# Substitutions in a nanobody against an SH3 domain-containing protein

The target was an SH3 domain-containing protein from Enterobacterales, possibly a single domain of it.

Target sequence: MKALIILLLSFSPMISHAEDYCSSVSDKADTERAIIPSSDSGYKVSGKGRAYFYSAPDEKCAIKNLFIIPGDLVNASADYNNYTYIMYFTKDGKDVEGWVKSNQLTPTGTGIGPSDNN

Starting nanobody, numbered sequentially along the chain: QVQLQESGGGLVQSGGSLRLSCAASRNASRIRSMGWYRQAPGNQRELVASILKDGLIYYVDSVKGRFTISRDIAENTVYLQMNSLNPEDTAVYYCKGIAPPGGYFVDYWGKGTQVTVSS

Modelled complex:
């Protein structure tokens, strides 16, 4: 075989496009997402196991080692493609945000408004 | 490269008001949330208020009812109206923007603006 491991093609810079893919998915979600009103924004992590954050609403866009756990309270702003965009506020005064799979969240019946304590 | 620039800080008497502004560069279209943090001497930097592109707003309890965050998405600018200021609000206020480009978050920070509230 004198040819062509070099031709492997597959030598295309496709790996360099992974960030472009998730950015493009995020852009599409930003135009097509369903907005959750702030008054309905209260959710909790439900079910079993960790709920991982995604940078875009797609399986390929998971953020390594960033997750919340069952019982954690979050505020949701949008739904797209079985993902929900949420904000999570830590006890030490920081915020974390991103997409989480919708089936790992359950509405609490609460939200944020001018008089809400969140 | 996103750049954030704060303005509107200064010295004010207790009970007074200030309005902070933070402008993001024109190439900031991917910023999903913007917000304000503050740091007083000897303390950790803490979240004050945050606003998502989708309109979700959060305030820390100590500023609820006194501070109002707003965002002009077309101008890539976030504002913090601070009313009923007291000396405990004295801090450097930092603008923060968050963009999730392809698999991770990127935090952008302004250089900060001093707010000093005299008793």
């Amino acid at each position: 075989m004198k040819a062509l491991i070099i031709l492997l093609l597959s030598f295309s810079p496709m790996i360099s496009h992974a960030e472009d893919y998730c950015s493009s998915v995020s852009d599409k979600a930003d135009t097509e997402r369903a907005i959750i009103p702030s008054s309905d924004s209260g959710y909790k992590v439900s079910g079993k196991g960790r709920a991982y954050f995604y940078s875009a609403p797609d399986e390929k866009c998971a953020i390594k080692n960033l997750f919340i756990i069952p019982g954690d309270l979050v505020n949701a702003s949008a739904d797209y493609n079985n993902y929900t965009y949420i904000m999570y506020f830590t006890k030490d005064g920081k915020d974390v945000e991103g997409w989480v799979k919708s089936n790992q969240l359950t509405p609490t019946g609460t939200g944020i408004g001018p008089s809400d304590n969140n | 490269q996103v750049q954030l620039q704060e303005s509107g800080g200064g010295l004010v008497q207790s009970g007074g008001s200030l309005r902070l502004s933070c402008a993001a560069s024109r190439n900031a279209s991917r910023i999903r949330s913007m917000g304000w943090y503050r740091q007083a001497p000897g303390n950790q930097r803490e979240l004050v208020a945050s606003i998502l592109k989708d309109g979700l707003i959060y305030y820390v309890d100590s500023v609820k009812g006194r501070f109002t965050i707003s965002r002009d998405i077309a101008e890539n600018t976030v504002y913090l109206q601070m009313n009923s200021l007291n000396p405990e609000d004295t801090a450097v206020y930092y603008c923060k923007g968050i963009a999730p480009p392809g698999g991770y978050f990127v935090d952008y920070w302004g250089k900060g603006t001093q707010v000093t509230v005299s008793s």

All structures and effects described here came from computational prediction, and binding was never measured.

## Trial 1: D54E and F105M

In the starting nanobody, Asp54 of CDR2 formed a salt bridge with target Arg33, hydrogen-bonded to Ser77 and touched Ile35. Phe105 of CDR3 lay against target Ile63, Glu97 and Gly98.

The predicted effect was positive, and the variant became the parent sequence. Glu54 kept the aspartate's contacts and reached target Ala78, although it also approached the like-charged Asp30. Met105 packed against target Ser55 and Ile63. Binder Lys53 gained a salt bridge to target Asp30, which may have contributed to the improvement.

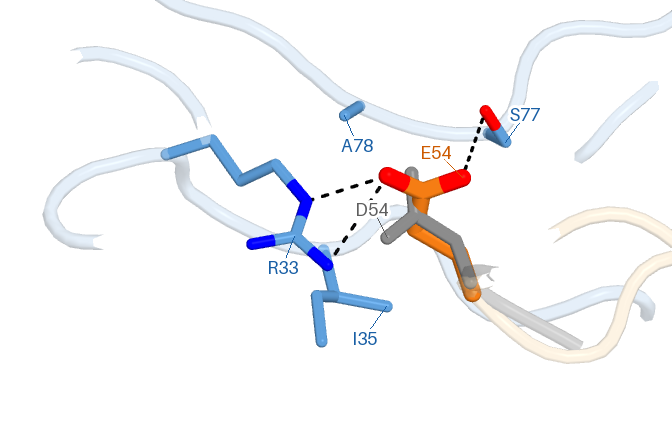
D54E beside target Arg33, Ile35, Ser77 and Ala78, with the old side chain gray, the new one orange and target residues blue. Dashes in these pictures mark polar contacts in a single prediction; some don't hold up in repeat predictions, and the text doesn't count them.

## Trial 2: Y58V and K96Y

Binder Tyr58 rested on target Phe89, while Lys96 of CDR3 paired with target Asp95.

Together the substitutions had a negative predicted effect. The pose shifted, Val58 met target Met87 instead, and Tyr96 offered Asp95 only a neutral hydrogen bond. Binder Tyr37 also lost its bond to Asp95. Giving up both an aromatic contact and a charge pair probably outweighed the new packing made by CDR3.

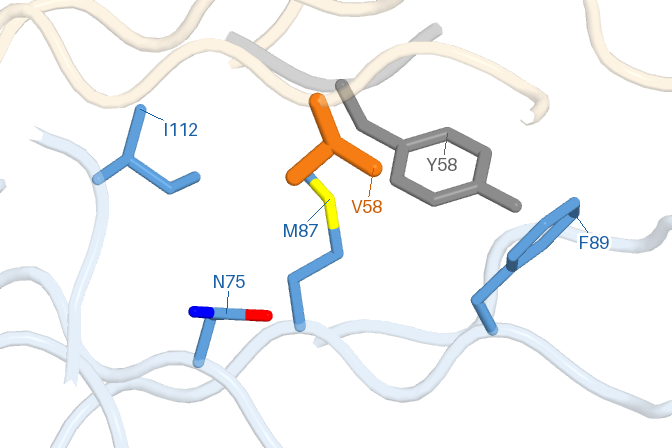
Y58V near target Asn75, Met87, Phe89 and Ile112.

## Trial 3: L56I and Y58F

Both positions lay in CDR2, where Leu56 fitted against target Ser38, Asn75, Ser77 and Ile112, and Tyr58 against target Phe89.

The predicted effect was negative. Ile56 retained only the two serines, while Phe58 spread across target Asn75, Met87, Phe89 and Ile112. Framework Leu47 lost its backbone hydrogen bond to target Gly93. Isoleucine branches closer to the backbone than leucine and may have fitted less well, although its effect was not isolated.

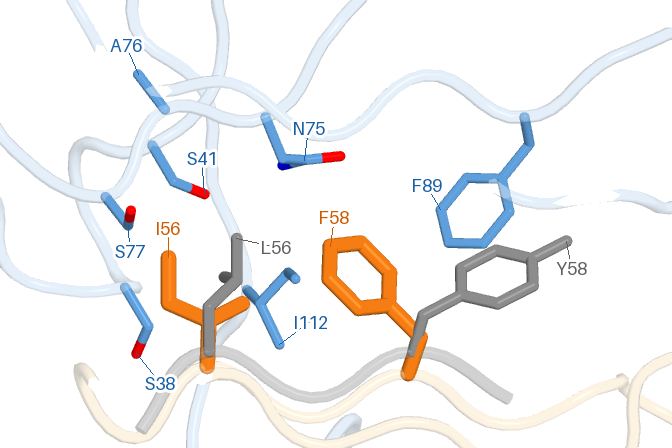
L56I and Y58F near target Ser38, Asn75, Ser77, Phe89 and Ile112.

## Trial 4: L56N and K96N

Asparagine replaced both binder Leu56, which packed around target Asn75 and Ser77, and Lys96, the partner of target Asp95.

This pair had a strongly negative predicted effect, and the nanobody could no longer be placed reliably. A small neutral amide presumably reproduced neither leucine's nonpolar packing nor lysine's attraction to a carboxylate.

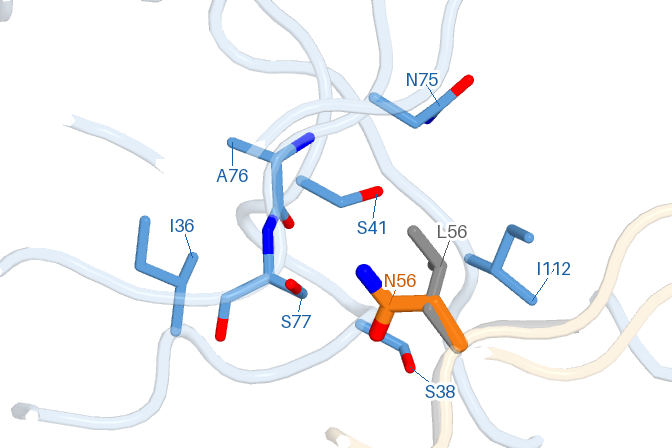
L56N laid onto the parent's pose, near target Ser38, Asn75, Ser77 and Ile112.

## Trial 5: R30P and L52K

Arg30 of CDR1 formed a salt bridge with target Asp27, and Leu52 of CDR2 covered target Tyr85 and Met87.

The predicted effect was strongly negative, with no dependable model of the complex. Proline may have distorted CDR1, or lysine may have forced a charge against a largely nonpolar patch.

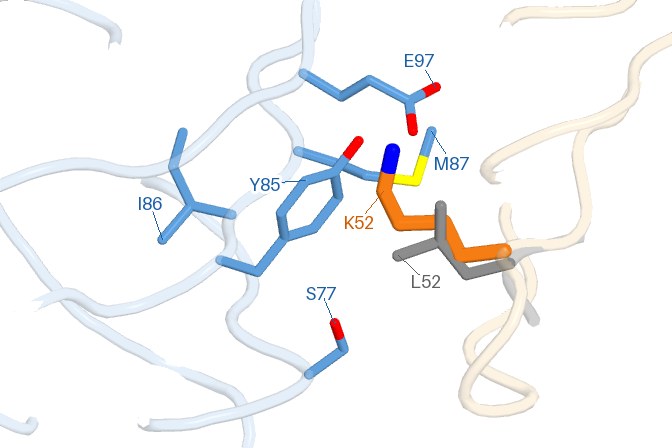
L52K laid onto the parent's pose, near target Tyr85, Met87 and Glu97.

## Trial 6: R30E, L56I, Y58W and P101R

In the parent sequence, Arg30 paired with target Asp27, Leu56 packed around target Asn75 and Ser77, Tyr58 met target Phe89, and Pro101 grazed target Ser23.

A large negative effect was predicted. Neither Glu30 nor Arg101 found a stable partner. Trp58 stayed on target Phe89, and Ile56 again touched only Ser38 and Ser77. Repulsion between Glu30 and the target's acidic helix was one plausible cause.

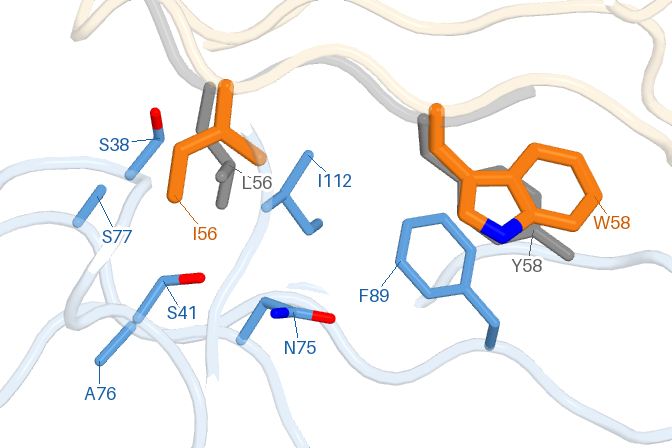
L56I and Y58W near target Ser38, Asn75, Ser77 and Phe89.

## Trial 7: R30T and M105L

These substitutions replaced binder Arg30, paired with target Asp27, and Met105, which lay against target Ser55 and Ile63.

Their predicted effect was negative. Thr30 made no lasting contact, Leu105 packed on target Glu97 instead, and binder Pro100 left target Ser55. Besides the missing salt bridge, branched leucine may have suited this surface less well than flexible methionine.

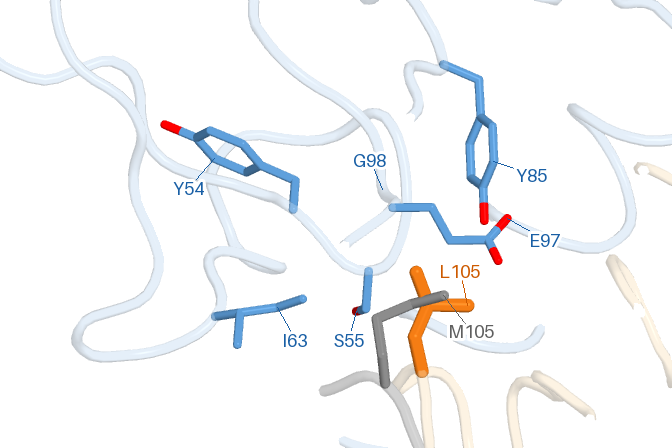
M105L near target Ser55, Ile63, Tyr85 and Glu97.

## Trial 8: R30I, S50N, G103T and Y104E

Binder Arg30 paired with target Asp27, and Ser50 hydrogen-bonded to target Asp95. In CDR3, Gly103 and Tyr104 only skimmed the target around Glu19, Ser55 and Ile63.

The predicted effect was positive, and all four substitutions were carried forward. Asn50 bonded to both target Asp95 and Glu97, and Thr103 packed against target Cys61. Ile30 had no stable contact and Glu104 hardly any. The gains at positions 50 and 103 may have offset the lost salt bridge and several hydrogen bonds lost elsewhere.

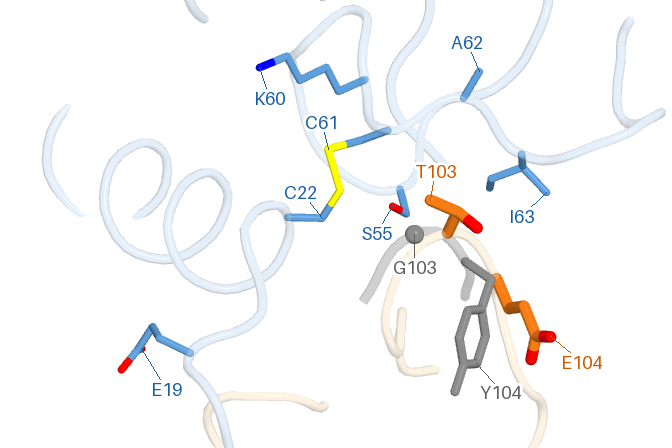
G103T and Y104E near target Glu19, Ser55, Cys61 and Ile63.

## Trial 9: S29G and I98V

Ser29 of CDR1 had no persistent contact with the target, while Ile98 of CDR3 leaned on target Glu97.

The pair gave a positive predicted effect and entered the parent sequence. Val98 stayed on Glu97, although binder Asn50 lost its bond there. Gly29 remained unengaged, but neighboring Ile30 now packed against target Ser26, Asp27 and Asp30. Glycine's backbone freedom may have let the loop settle against this helix.

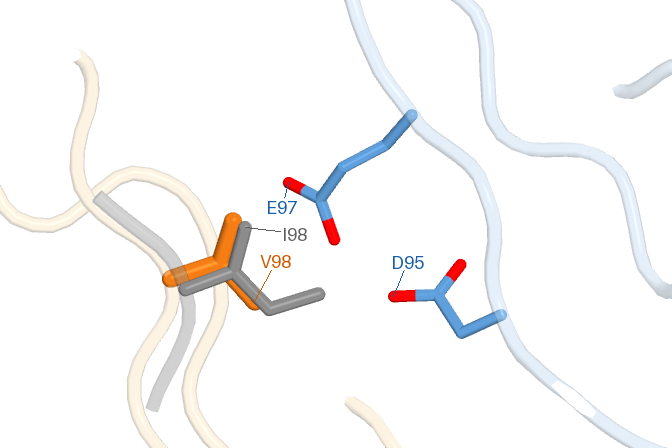
I98V beside target Asp95 and Glu97.

## Trial 10: I30R and M34I

Binder Ile30 lay along target Ser26, Asp27 and Asp30, whereas Met34 had no regular target contact.

The predicted effect proved strongly negative. The pose moved, Arg30 only brushed target Ser23 and Asp27, and binder Lys53 and Pro100 lost contacts. Ile34 did not engage the target either, so any harm it did was probably indirect, perhaps through the packing that supported CDR1.

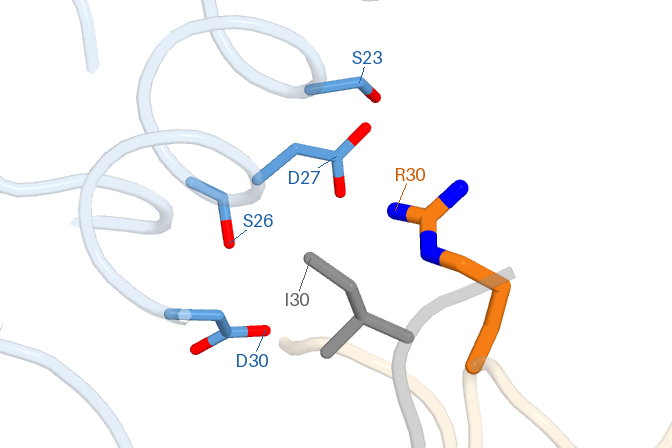
I30R near target Ser23, Ser26, Asp27 and Asp30.

## Trial 11: G55T and Y59E

Binder Gly55 made glancing contact with target Ser38, and Tyr59 packed against target Asn118.

Here the predicted effect was strongly negative. Thr55 hydrogen-bonded to target Arg33 and touched Ile35, while Glu59 scarcely reached target Pro114. The nanobody shifted, and its Ile30 lost its packing on the target helix. A branched residue in place of glycine may have reshaped CDR2, gaining local contacts at the expense of the overall fit.

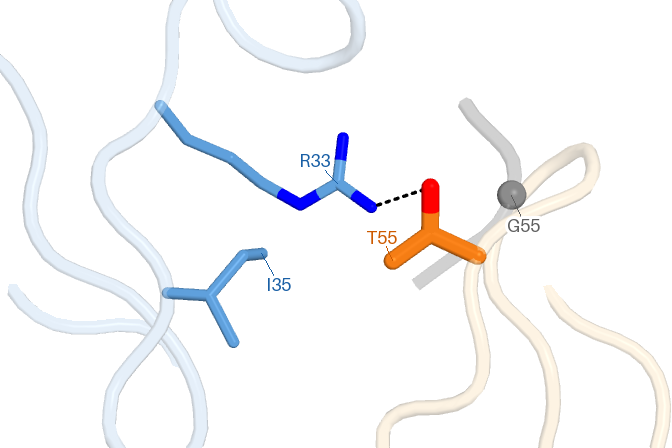
G55T near target Arg33 and Ile35, with the parent laid onto the variant's pose.

## Trial 12: I30R, N50S and P101V

Binder Ile30 packed against target Ser26, Asp27 and Asp30. Asn50 by now only grazed target Met87 and Glu97, as Pro101 did target Glu19.

The predicted effect was positive, making this variant the parent sequence. Arg30 formed a salt bridge with target Asp27, Ser50 bonded to target Asp95, and Val101 touched the target only lightly. Framework Tyr37 and Leu47 regained hydrogen bonds to the target backbone at Asp95 and Gly93. The contrast with trial 10 suggested that the fate of I30R depended on its companion substitutions.

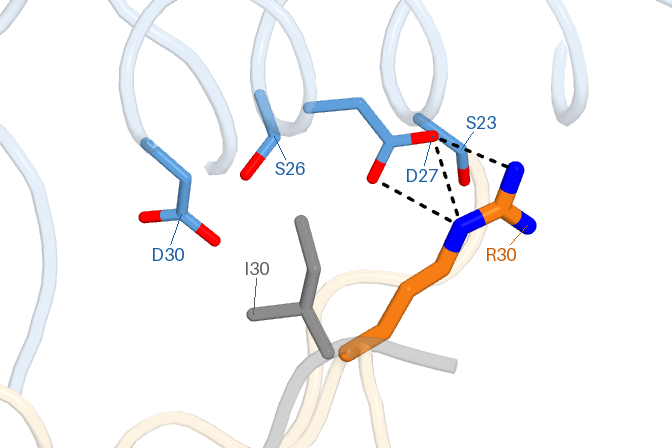
I30R beside target Ser23, Ser26, Asp27 and Asp30.

## Trial 13: R30K and E54D

Both substitutions conserved charge. Binder Arg30 paired with target Asp27, while Glu54 paired with target Arg33 and touched Ile35, Ser77 and Ala78.

The predicted effect was neutral, and the parent sequence was retained. Both salt bridges survived. Asp54 lost target Ala78 but also avoided the like-charged Asp30. At these positions, charge appeared to matter more than side-chain length.

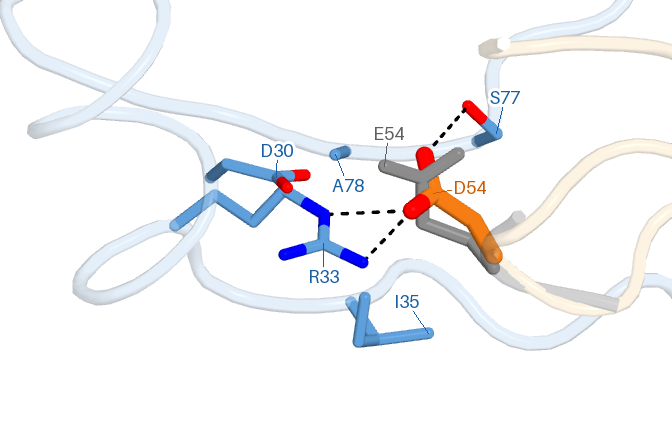
E54D among target Asp30, Arg33, Ile35, Ser77 and Ala78.

## Trial 14: R30K and L52G

Binder Arg30 engaged target Ser23 and Asp27, and Leu52 covered target Tyr85 and Met87.

Essentially no change was predicted, so the parent sequence stood. Lys30 kept the salt bridge, Gly52 made no stable contact, and binder Ser33 gained a backbone hydrogen bond to target Glu97. Leucine's packing seemed dispensable here, suggesting that trial 5 had suffered from the added lysine or proline.

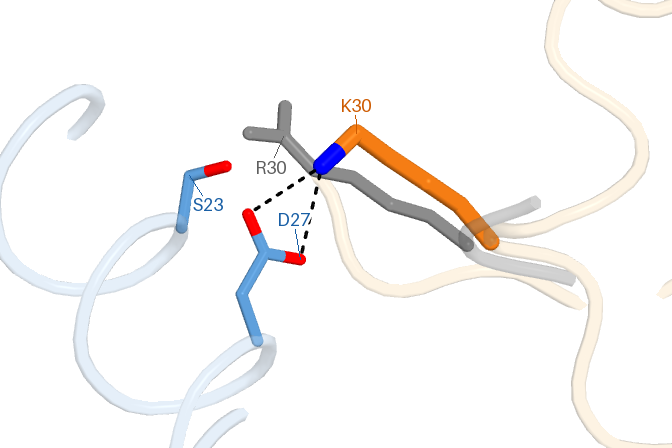
R30K beside target Ser23 and Asp27.

## Trial 15: R32G, S50N, T103I and M105I

Binder Arg32 paired with target Asp30 and packed on Tyr85, despite lying near Arg33. Ser50 bonded to target Asp95, Thr103 touched target Cys61, and Met105 spanned target Ser55, Ile63, Tyr85 and Glu97.

The combination had a large negative predicted effect. Gly32 lost contact, Asn50 made only faint contacts, Ile103 moved to target Ala18, and Ile105 kept just Ser55 and Ile63. Losses across all three loops probably added up.

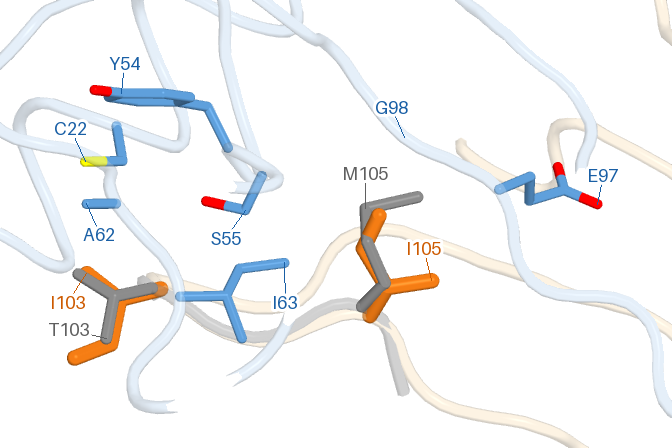
T103I and M105I near target Cys22, Ser55, Ile63 and Glu97.

## Trial 16: R32V and Y58S

Binder Arg32 engaged target Asp30 and Tyr85, while Tyr58 rested on target Phe89.

The predicted effect was negative. Val32 only skimmed target Tyr85 and Glu97. Ser58 still touched Phe89, but binder Ser50 lost its bond to target Asp95. The missing salt bridge and aromatic ring were both likely contributors.

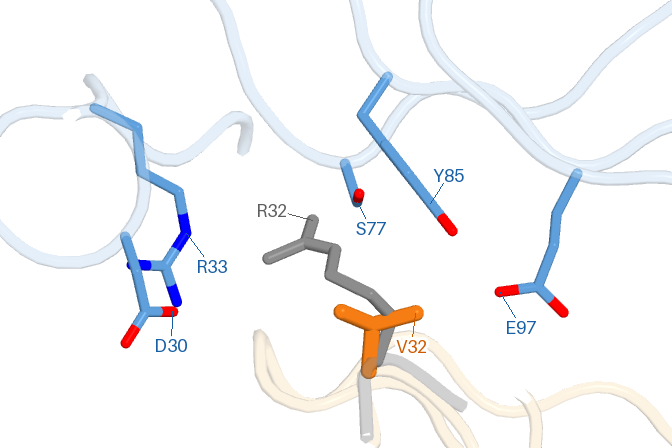
R32V near target Asp30, Arg33, Tyr85 and Glu97.

## Trial 17: R30Y, Y59W and G102L

Binder Arg30 paired with target Asp27, Tyr59 grazed target Ser115, and the Gly102 backbone bonded to target Ser55.

A negative effect was predicted. Trp59 reached target Asp116, and Leu102 added contacts with target Asp20. However, Tyr30 hardly touched Asp27, and framework Tyr37 and Leu47 lost their bonds to the target backbone. The peripheral gains apparently did not repay these losses.

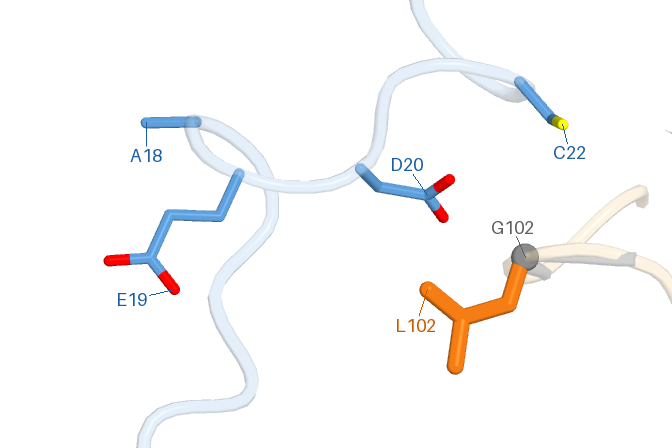
G102L near target Ala18, Glu19, Asp20 and Cys22.

## The resulting design and the target's preferences

The best design came from trial 12 and carried S29G, D54E, I98V, P101V, G103T, Y104E and F105M. Its predicted advantage over the starting nanobody was large, and its interface was modelled with confidence.

Final sequence: QVQLQESGGGLVQSGGSLRLSCAASRNAGRIRSMGWYRQAPGNQRELVASILKEGLIYYVDSVKGRFTISRDIAENTVYLQMNSLNPEDTAVYYCKGVAPVGTEMVDYWGKGTQVTVSS

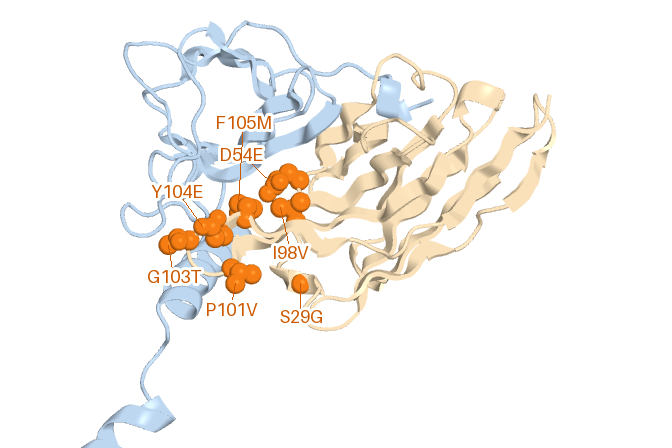
The final complex, with the target pale blue, the binder pale orange and side chains that differ from the start shown as orange spheres.

Because substitutions always came in groups, preferences at single positions remained inferences. The predictions favored complementary charges: binder Arg32 and Lys53 against target Asp30, Lys96 against Asp95, and either acidic residue at 54 against Arg33. Arginine or lysine at binder position 30 suited target Asp27, although isoleucine was workable in some backgrounds.

They also favored Leu56 against target Asn75 and Ser77, Tyr58 on target Phe89, and flexible Met105 across target Ser55 and Ile63, supported by Thr103 on target Cys61. Binder Tyr37, Leu47 and Ser50 supplied hydrogen bonds to the target's Gly93 to Asp95 segment, while position 52 tolerated the loss of its side chain.

The predictions disfavored combinations that removed Arg32 or Lys96, replaced Leu56 or Tyr58, put glutamate or proline at 30 or lysine at 52, or altered Met34 or Gly55. New local contacts were a poor exchange for a disturbed pose.